# What Does This Target Ask of a Nanobody? A DUF971 Interface, One Change at a Time

One threonine on this target draws a crowd: five residues of the starting nanobody gather around it. The target is a DUF971 domain-containing protein from Chitinibacteraceae, and the sequence shown may be one domain of it.

Target sequence: MNPVQLELTPKVLRVSWADLRAEFSFPQLRAECRCTECQAAWLQGEKPDIQPGLVVRDITLIGYYAIQLHFSDGHERGIFPWDYLYKLAINH

Starting nanobody: QVQLVETGGGLVQAGGSLRLSCAASGNIDSIDLMGWFRQAPGKQRELVAAIYDFGFPEYADSVKGRFTISRDNTKGSVYLQMNSLKPEDTAVYYCAAIEDLFTDTPEYYWGRGTQVTVSS

Backbone model:
């Protein structure tokens, strides 16, 4: 489900769909990352060390399917499909 | 439910090339991510490359520019073209698939592995 608006602020990512508006904190997004690097870390029993002041520095659009979030901790492979973000929004 | 079969491993001299193939069978419609991990003796299994069902590839830094991953969703196959091979690439390479990745209950599937040996 594709959003109608996307806004990156200094503190949150705002995503708006026709039926729902959500804000995601950057620590939340970092903790919910399911990219291949995060999956490899999970298989080794590792979890991200989410620093105070973590931000998303940049967003790359991945076709019409997803965004890639570039985190300030050097984690640049944060792939978030639009449907995943919608699911996170409805489940909080 | 999903079986993965790797082919294409072998012995090659440094600077050479190999192409790995992995075929998935069973209920493959929910596979969000396919890829390759490798494990050298005495080391932890590490990510090499993976590709999402929507075609976005990712690579470990150590192989970026030398390895290319591709995926055929209709066949349930993933391929790894390995160029400019180094002795450090010597490992057992495992095909991996992740079902329902973006849910609370992802399921992981692993192949048996295929040996890649790079001689100097």
């Amino acid at each position: 489900m594709n959003p109608v608006q996307l806004e990156l602020t200094p503190k949150v990512l705002r995503v708006s769909w026709a039926d729902l508006r959500a804000e995601f904190s950057f620590p939340q997004l970092r903790a919910e990352c399911r990219c291949t690097e995060c999956q490899a870390a999970w298989l080794q029993g590792e979890k991200p060390d989410i620093q105070p002041g973590l931000v998303v520095r940049d967003i790359t659009l991945i076709g019409y399917y997803a965004i890639q979030l570039h985190f300030s901790d050097g984690h640049e492979r944060g792939i978030f499909p639009w449907d995943y973000l919608y699911k996170l929004a409805i489940n909080h | 439910q999903v079986q993965l079969v790797e082919t294409g491993g072998g012995l090659v001299q440094a600077g050479g090339s190999l192409r790995l193939s992995c075929a998935a069978s069973g209920n493959i419609d929910s596979i969000d991510l396919m890829g390759w991990f490798r494990q050298a003796p005495g080391k932890q299994r590490e990510l090499v490359a993976a590709i999402y069902d929507f075609g976005f590839p990712e690579y470990a830094d150590s192989v970026k520019g030398r390895f290319t991953i591709s995926r055929d969703n209709t066949k349930g196959s993933v391929y790894l073209q390995m160029n400019s091979l180094k002795p450090e690439d010597t490992a057992v390479y495992y095909c991996a698939a992740i079902e329902d990745l973006f849910t609370d209950t992802p399921e992981y599937y692993w192949g048996r592995g295929t040996q890649v040996t790079v001689s100097s």

Residues are numbered sequentially along each chain, not by an antibody scheme. The threonine is the target's T36, in a helix. Around it sit the binder's L33 (CDR1), L47 (framework), and A50, Y52 and E58 (all CDR2). To one side, CDR2's F54 and F56 cover a greasy patch that includes the target's I62, Y65 and I79. To the other, CDR3 reaches R34, Q39, P81 and Y84, while framework residues F37 and W110 rest against L43.

Structures and outcomes alike are computed: treat every effect on binding as a reasonable guess from a structure prediction model, not a measurement.

Each round makes one or two changes to the running best. A variant predicted to bind better becomes the new running best; any other is set aside. Try guessing each answer before reading on.

## Round 1: A50S + T103N

What happens when the binder's A50 becomes serine and its T103 becomes asparagine?

A50S + T103N is predicted to impair binding, so the starting design remains the running best. Before the changes, A50 in CDR2 nestles against the target's T36, and T103 in CDR3 holds the target's R34 through a backbone hydrogen bond. Afterwards the model gives no dependable placement for either new residue. Both swaps are modest in size, and the contacts don't show which one does the harm.

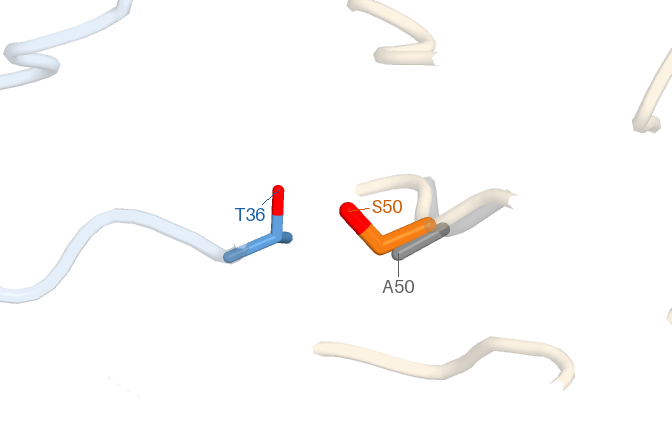
A50S beside the target's T36, with the variant laid onto the earlier design's pose; the old side chain is gray, the new one orange and the target blue. The close-ups each come from a single predicted structure, whose polar contacts are dashed; the description keeps to bonds found in a majority of the models.

## Round 2: Y52I

Can isoleucine stand in for tyrosine at CDR2 position 52?

Y52I is predicted to bind worse than the running best, which stays in place. Y52 does two jobs: its side chain hydrogen-bonds to the backbone of the target's T36, and its ring lies against I79 on a neighboring strand. With isoleucine, the predicted interface is no longer reliable. A likely reason is polarity: isoleucine is greasy enough for I79 but has no polar group to offer T36.

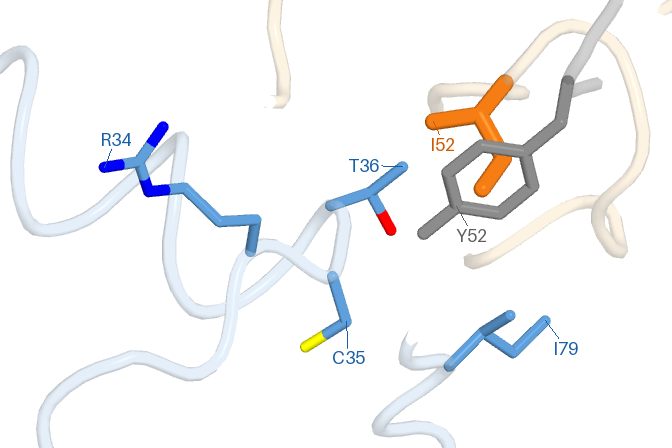
Y52I near the target's R34, C35, T36 and I79.

## Round 3: F102G

How much depends on the phenylalanine at CDR3 position 102?

By prediction, a great deal: F102G is predicted to impair binding severely, and the running best is unchanged. F102 lies across the target's R34, P81 and Y84, joining a loop, a strand and a helix. Glycine has no side chain to cover any of them, and the model finds no trustworthy arrangement for it. Lost size and aromatic surface probably account for much of the drop.

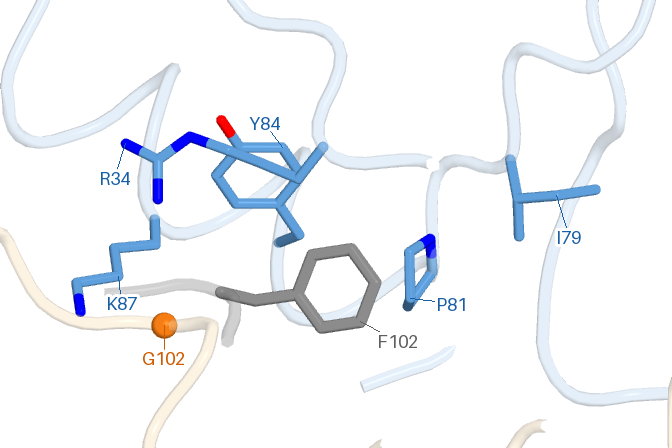
F102G near the target's R34, I79, P81, Y84 and K87, with the variant laid onto the earlier design's pose.

## Round 4: Y52S + Y59D

Would two smaller, polar residues work in CDR2, serine at 52 and aspartate at 59?

Y52S + Y59D is predicted to bind far worse, and the running best carries on. Y52 again loses its place between T36 and I79. Y59 had met the target's R77 through a backbone hydrogen bond, and neither replacement settles into a dependable position. Serine keeps a polar group but is probably too small to fill tyrosine's space. How much Y59D adds to the damage can't be separated here.

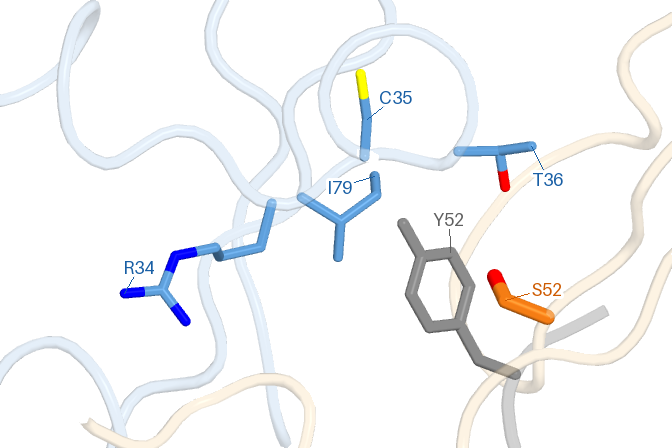
Y52S near the target's R34, C35, T36 and I79.

## Round 5: I98P

Does CDR3 position 98 accept proline in place of isoleucine?

I98P is predicted to impair binding, so the running best holds. I98 rests on Q39, a residue of the target's helix, and that is its only listed contact. Once proline is in place, the model no longer predicts the site with any certainty. Proline offers less greasy bulk than isoleucine, which may weaken the cover over Q39, though one lost contact is thin evidence.

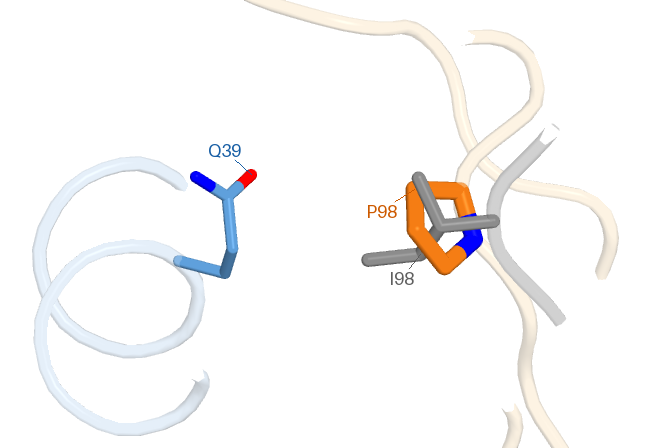
I98P beside the target's Q39, with the variant laid onto the earlier design's pose.

## Round 6: F102W + T103K

What if CDR3 gets a larger aromatic at 102 and a positive charge at 103?

F102W + T103K is predicted to improve binding by a wide margin, and it becomes the new running best. W102 covers the same target residues as F102 did: R34, P81 and Y84. K103 keeps the backbone hydrogen bond to R34. Elsewhere, the binder's E58 now forms a salt bridge with the target's R77, and D104 forms one with K87, while Y108 lets go of L43. The two new charge pairs plausibly help, but the changes came together, so neither can claim the gain.

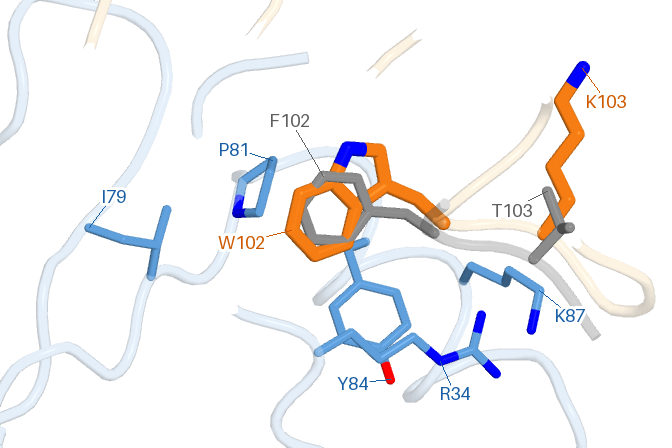
F102W and T103K near the target's R34, I79, P81, Y84 and K87.

## Round 7: I98H + W102I

Can CDR3 trade greasy I98 for histidine and aromatic W102 for isoleucine?

I98H + W102I is predicted to bind far worse, leaving the running best as it was. I98 had been covering Q39, and W102 had been lying over R34, P81 and Y84. Neither replacement has a placement worth trusting. Isoleucine is greasy but lacks an aromatic face, so the loss at 102 is a reasonable suspect; the share due to histidine remains unknown.

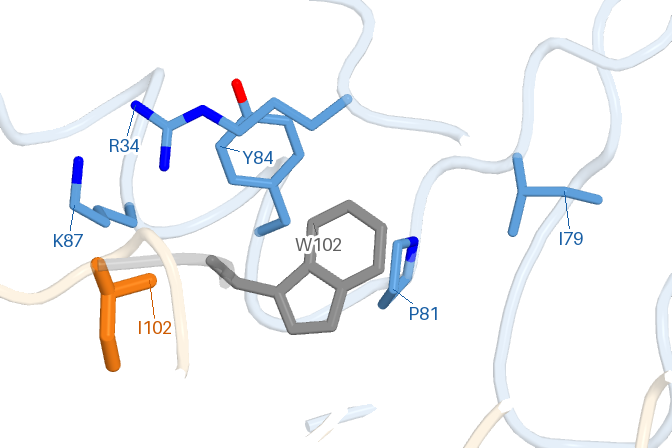
W102I near the target's R34, I79, P81, Y84 and K87, with the variant laid onto the earlier design's pose.

## Round 8: Y52P + Y59W

What do proline at 52 and tryptophan at 59 do to CDR2?

Y52P + Y59W is predicted to impair binding strongly, and the running best is kept. Y52 still bonds to the backbone of T36 and touches I79, whereas Y59 has no steady target contact in this running best. The modelled contacts of both new residues are too uncertain to read. Like isoleucine, proline has no polar side chain with which to replace tyrosine's hydrogen bond, a likely part of the problem, though Y59W may contribute.

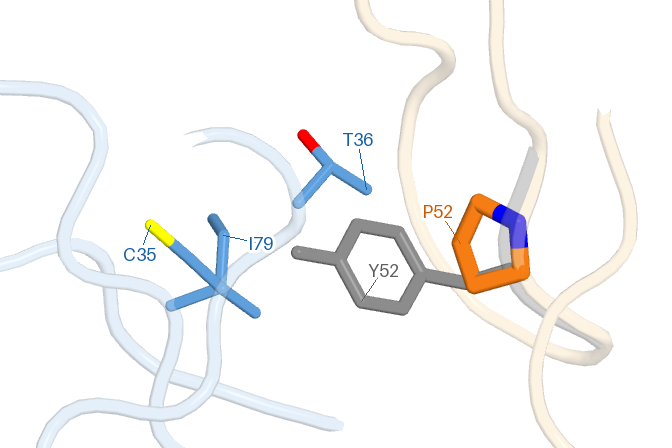
Y52P near the target's C35, T36 and I79, with the variant laid onto the earlier design's pose.

## Round 9: E58Y

E58 has a salt bridge with the target's R77. Is it worth giving up for a tyrosine?

E58Y is predicted to bind better, and it becomes the new running best. The change does cost something: E58's hydrogen bond to T36 and its charge pair with R77 both go. In return, Y58 lies against T36 and E37 on the target's helix. Tyrosine's broader aromatic surface may suit this spot better than glutamate's charge.

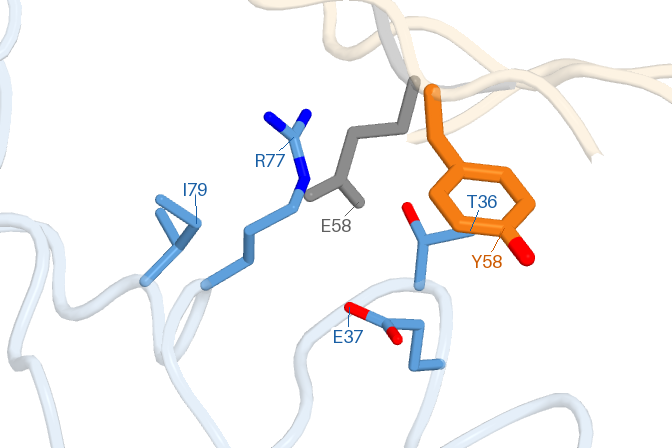
E58Y near the target's T36, E37, R77 and I79.

## Round 10: F56L

Does the greasy patch under CDR2 need an aromatic ring at 56?

F56L leaves predicted binding about the same, so there is no cause to replace the running best. F56 touches I62, Q68, R77 and I79. L56 keeps the two greasy partners, I62 and I79, but gives up Q68 and R77, and the binder's W102 also loses its touch on I79. Leucine is still greasy, which may be enough to hold the core of this patch.

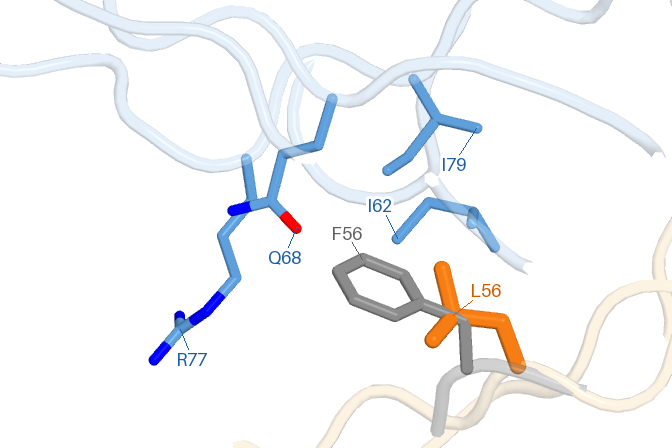
F56L near the target's I62, Q68, R77 and I79.

## Round 11: Y58R

The target's E37 is negative and lies within reach of position 58. Would arginine do better than tyrosine?

Y58R is predicted to bind worse, and the running best keeps its tyrosine. R58 does form a salt bridge with E37 and still touches T36. But it also sits close to the target's R77, which carries the same positive charge. Around it, L33 loses T36, and F56 loses both Q68 and R77. Repulsion from R77 may offset what the new salt bridge brings.

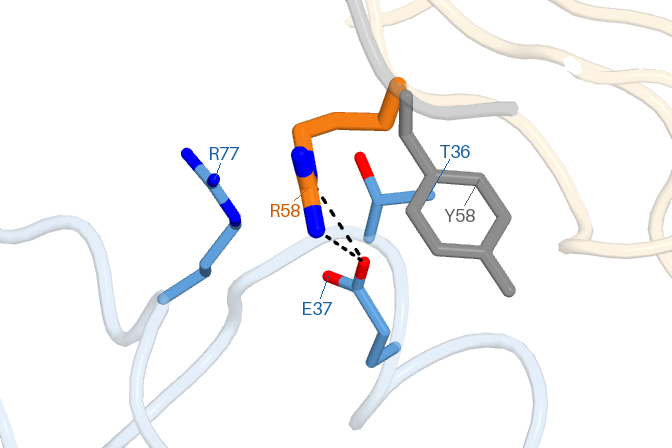
Y58R near the target's T36, E37 and R77.

## Round 12: Y58V + L101F

What if position 58 shrinks to valine while CDR3 position 101 grows to phenylalanine?

Y58V + L101F is predicted to impair binding by a large amount, and the running best stands. Y58 had been resting on T36 and E37. L101 had been touching R34 and Q39, with a backbone hydrogen bond to R34 as well. The model is unsure where either replacement goes. Valine is small and has no aromatic face, while phenylalanine may be too large at 101; this pair alone can't divide the blame.

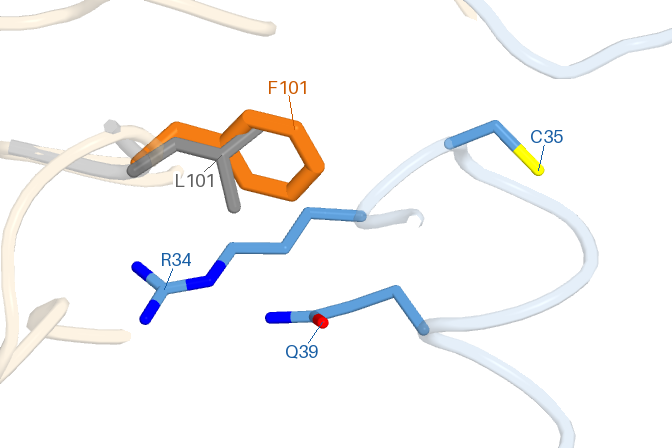
L101F near the target's R34, C35 and Q39.

## Round 13: L101W

Now a change at 101 by itself: can tryptophan replace leucine there?

L101W is predicted to bind far worse, so the running best is untouched. This time position 101 is tested alone. Leucine's contacts with R34 and Q39 are replaced by an arrangement the model can't pin down. The simplest inference is size: a large aromatic may not fit where leucine does. That agrees with the previous round without proving that L101F was at fault in it.

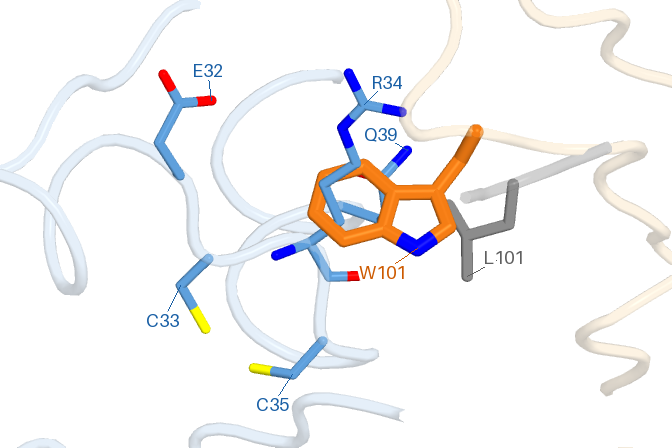
L101W near the target's E32, C33, R34, C35 and Q39, with the variant laid onto the earlier design's pose.

## Round 14: K103Q

Does the positive charge at CDR3 position 103 matter?

Predicted binding barely moves with K103Q, and the running best retains its lysine. K103 reaches the target's R34 through a backbone hydrogen bond, and Q103 makes the same one. Since the bond doesn't use the side chain, it is unsurprising that losing the charge costs little. This also hints that K103's charge was not the main source of the gain in round 6, though the rest of the design has changed since then.

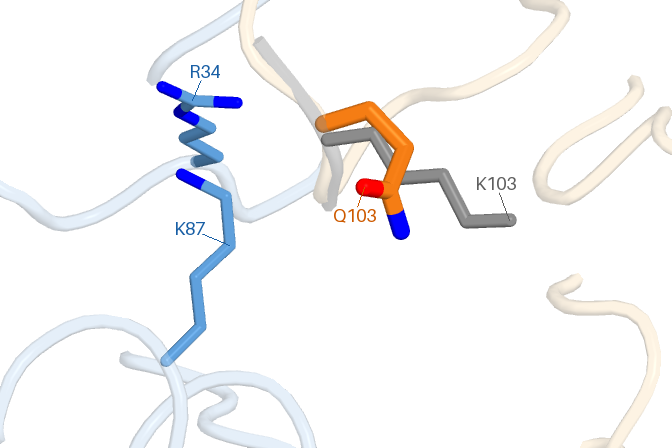
K103Q near the target's R34 and K87.

## Round 15: D104E

Would a longer acid at 104 serve any better?

D104E makes no real difference to predicted binding, and the running best keeps its aspartate. D104, in CDR3, forms a salt bridge with K87 on one of the target's helices. E104 forms it too. Both side chains carry the same negative charge, which is probably why the model hardly distinguishes them.

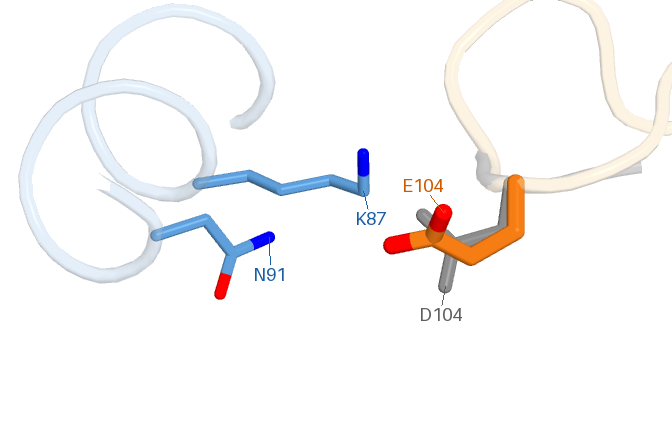
D104E near the target's K87 and N91.

## Round 16: A50P + Y108P

What do two prolines do, one in CDR2 at 50 and one in CDR3 at 108?

A50P + Y108P is predicted to bind far worse, and the running best remains. P50 still touches T36, as A50 did. At 108, tyrosine's hydrogen bond to Q39 is gone, though P108 touches W42 and L43. The effects spread: Y52 loses a hydrogen bond to T36, F54 loses I62 and F56 loses Q68, while L33 gains a touch on Q39. Proline's lack of a polar side chain explains the lost bond to Q39, but not necessarily the whole drop.

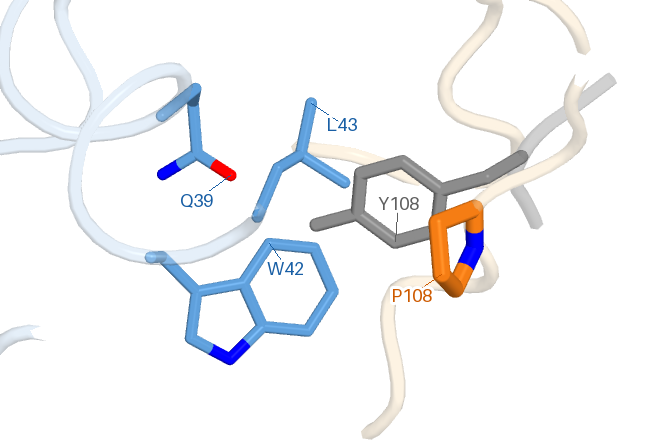
Y108P near the target's Q39, W42 and L43.

## Round 17: I98W + Y108F

Suppose CDR3 gains a tryptophan at 98 while Y108 gives up its hydroxyl to become phenylalanine. What then?

I98W + Y108F is predicted to improve binding, and it becomes the new running best. Y108 had supplied a hydrogen bond to the target's Q39; F108 can't, and it rests on L43 instead of W42. W98 takes over, both touching Q39 and hydrogen-bonding to it. Some contacts vanish elsewhere, including those of F54 and W102 with I79. A large aromatic that can also hydrogen-bond seems well matched to Q39, but the pair must share the credit.

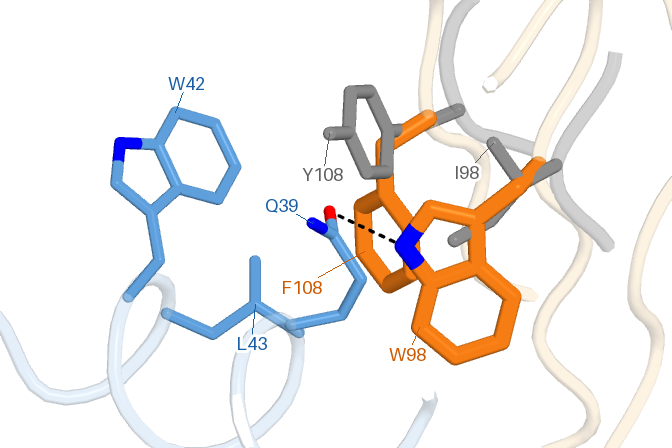
I98W and Y108F near the target's Q39, W42 and L43.

## Round 18: Y58W + F108G

Is tryptophan acceptable at 58 when, in the same round, 108 is stripped to glycine?

Y58W + F108G is predicted to impair binding heavily, and the running best is retained. W58 touches T36, E37 and R77, just as Y58 does. G108, by contrast, makes only faint contact with W42 and L43, where F108 had been resting firmly on L43. W98 also loses its hydrogen bond to Q39, and R45 its backbone bond to Q44. The missing side chain at 108 is the likelier culprit, though W58 isn't cleared.

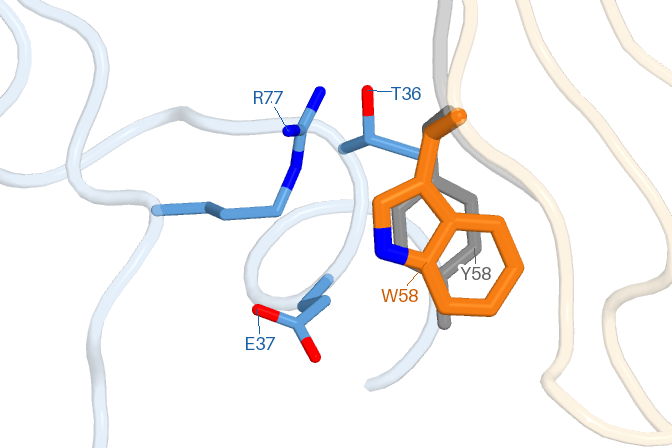
Y58W near the target's T36, E37 and R77.

## Round 19: L33S + A50E

Can the greasy cover over T36 be swapped for polar groups, serine at 33 and glutamate at 50?

L33S + A50E is predicted to bind far worse, and the running best does not change. E50 looks promising on paper: it hydrogen-bonds to T36 and forms a salt bridge with R77. But S33 scarcely reaches T36, L47 loses both T36 and A40, and F37 loses L43. The new polar bonds apparently don't repay the lost greasy contact, though the two changes can't be judged separately.

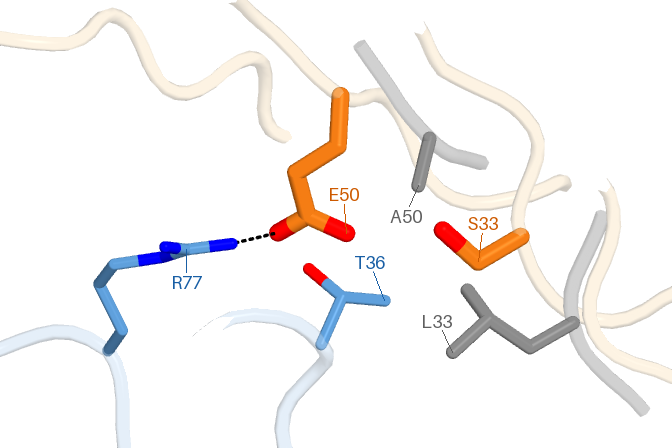
L33S and A50E near the target's T36 and R77.

## The design that comes out ahead

The overall best is the running best from round 17. It differs from the start by E58Y, I98W, F102W, T103K and Y108F, and is predicted to bind far better than the starting design.

Final nanobody: QVQLVETGGGLVQAGGSLRLSCAASGNIDSIDLMGWFRQAPGKQRELVAAIYDFGFPYYADSVKGRFTISRDNTKGSVYLQMNSLKPEDTAVYYCAAWEDLWKDTPEFYWGRGTQVTVSS

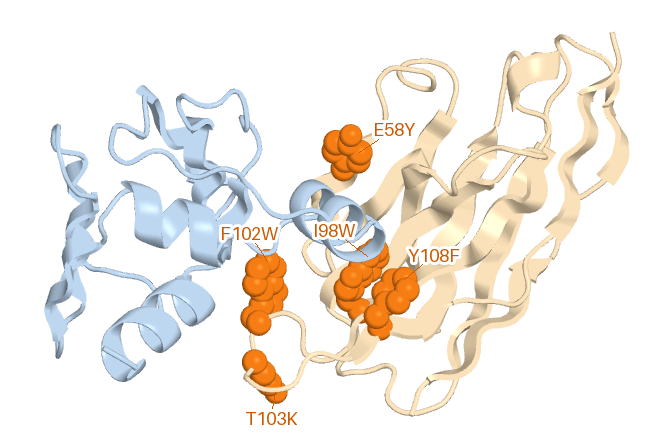
The whole final complex, with the target in pale blue, the binder in pale orange and the side chains that differ from the start as orange spheres.

## What this target wants from a binder

Around the target's T36, the predictions favor a snug, mostly greasy cover with selected polar contacts. Tyrosine at binder position 52 is the clearest case: isoleucine alone is predicted to be worse, and serine and proline also fail, each alongside a change at 59. Leucine at 33 and alanine at 50 look worth keeping, although every test of them came as part of a pair.

At 58, tyrosine is favored over glutamate and arginine. Avoid a positive charge there, close to the target's R77. Valine and tryptophan remain unsettled, since each was tried with a second change.

Across R34, P81 and Y84, position 102 wants a large aromatic. Glycine is predicted to fail badly, isoleucine fails in company, and tryptophan belongs to the most favorable pair. Next door, 101 should stay leucine: tryptophan alone is strongly disfavored, and phenylalanine is suspect. Position 103 is forgiving, because its contact runs through the backbone. At 104, either acid can pair with K87.

Toward Q39 and L43, the predictions favor tryptophan at 98 together with phenylalanine at 108. Avoid proline at 98, and be wary of proline or glycine at 108, where both were tested only in pairs. Over I62 and I79, position 56 needs greasy bulk, but leucine appears to serve about as well as phenylalanine.

The broad lesson is to fit greasy and aromatic surface first, then add charge where an opposite partner waits. A new salt bridge is not predicted to rescue a design that loses its close fit around T36.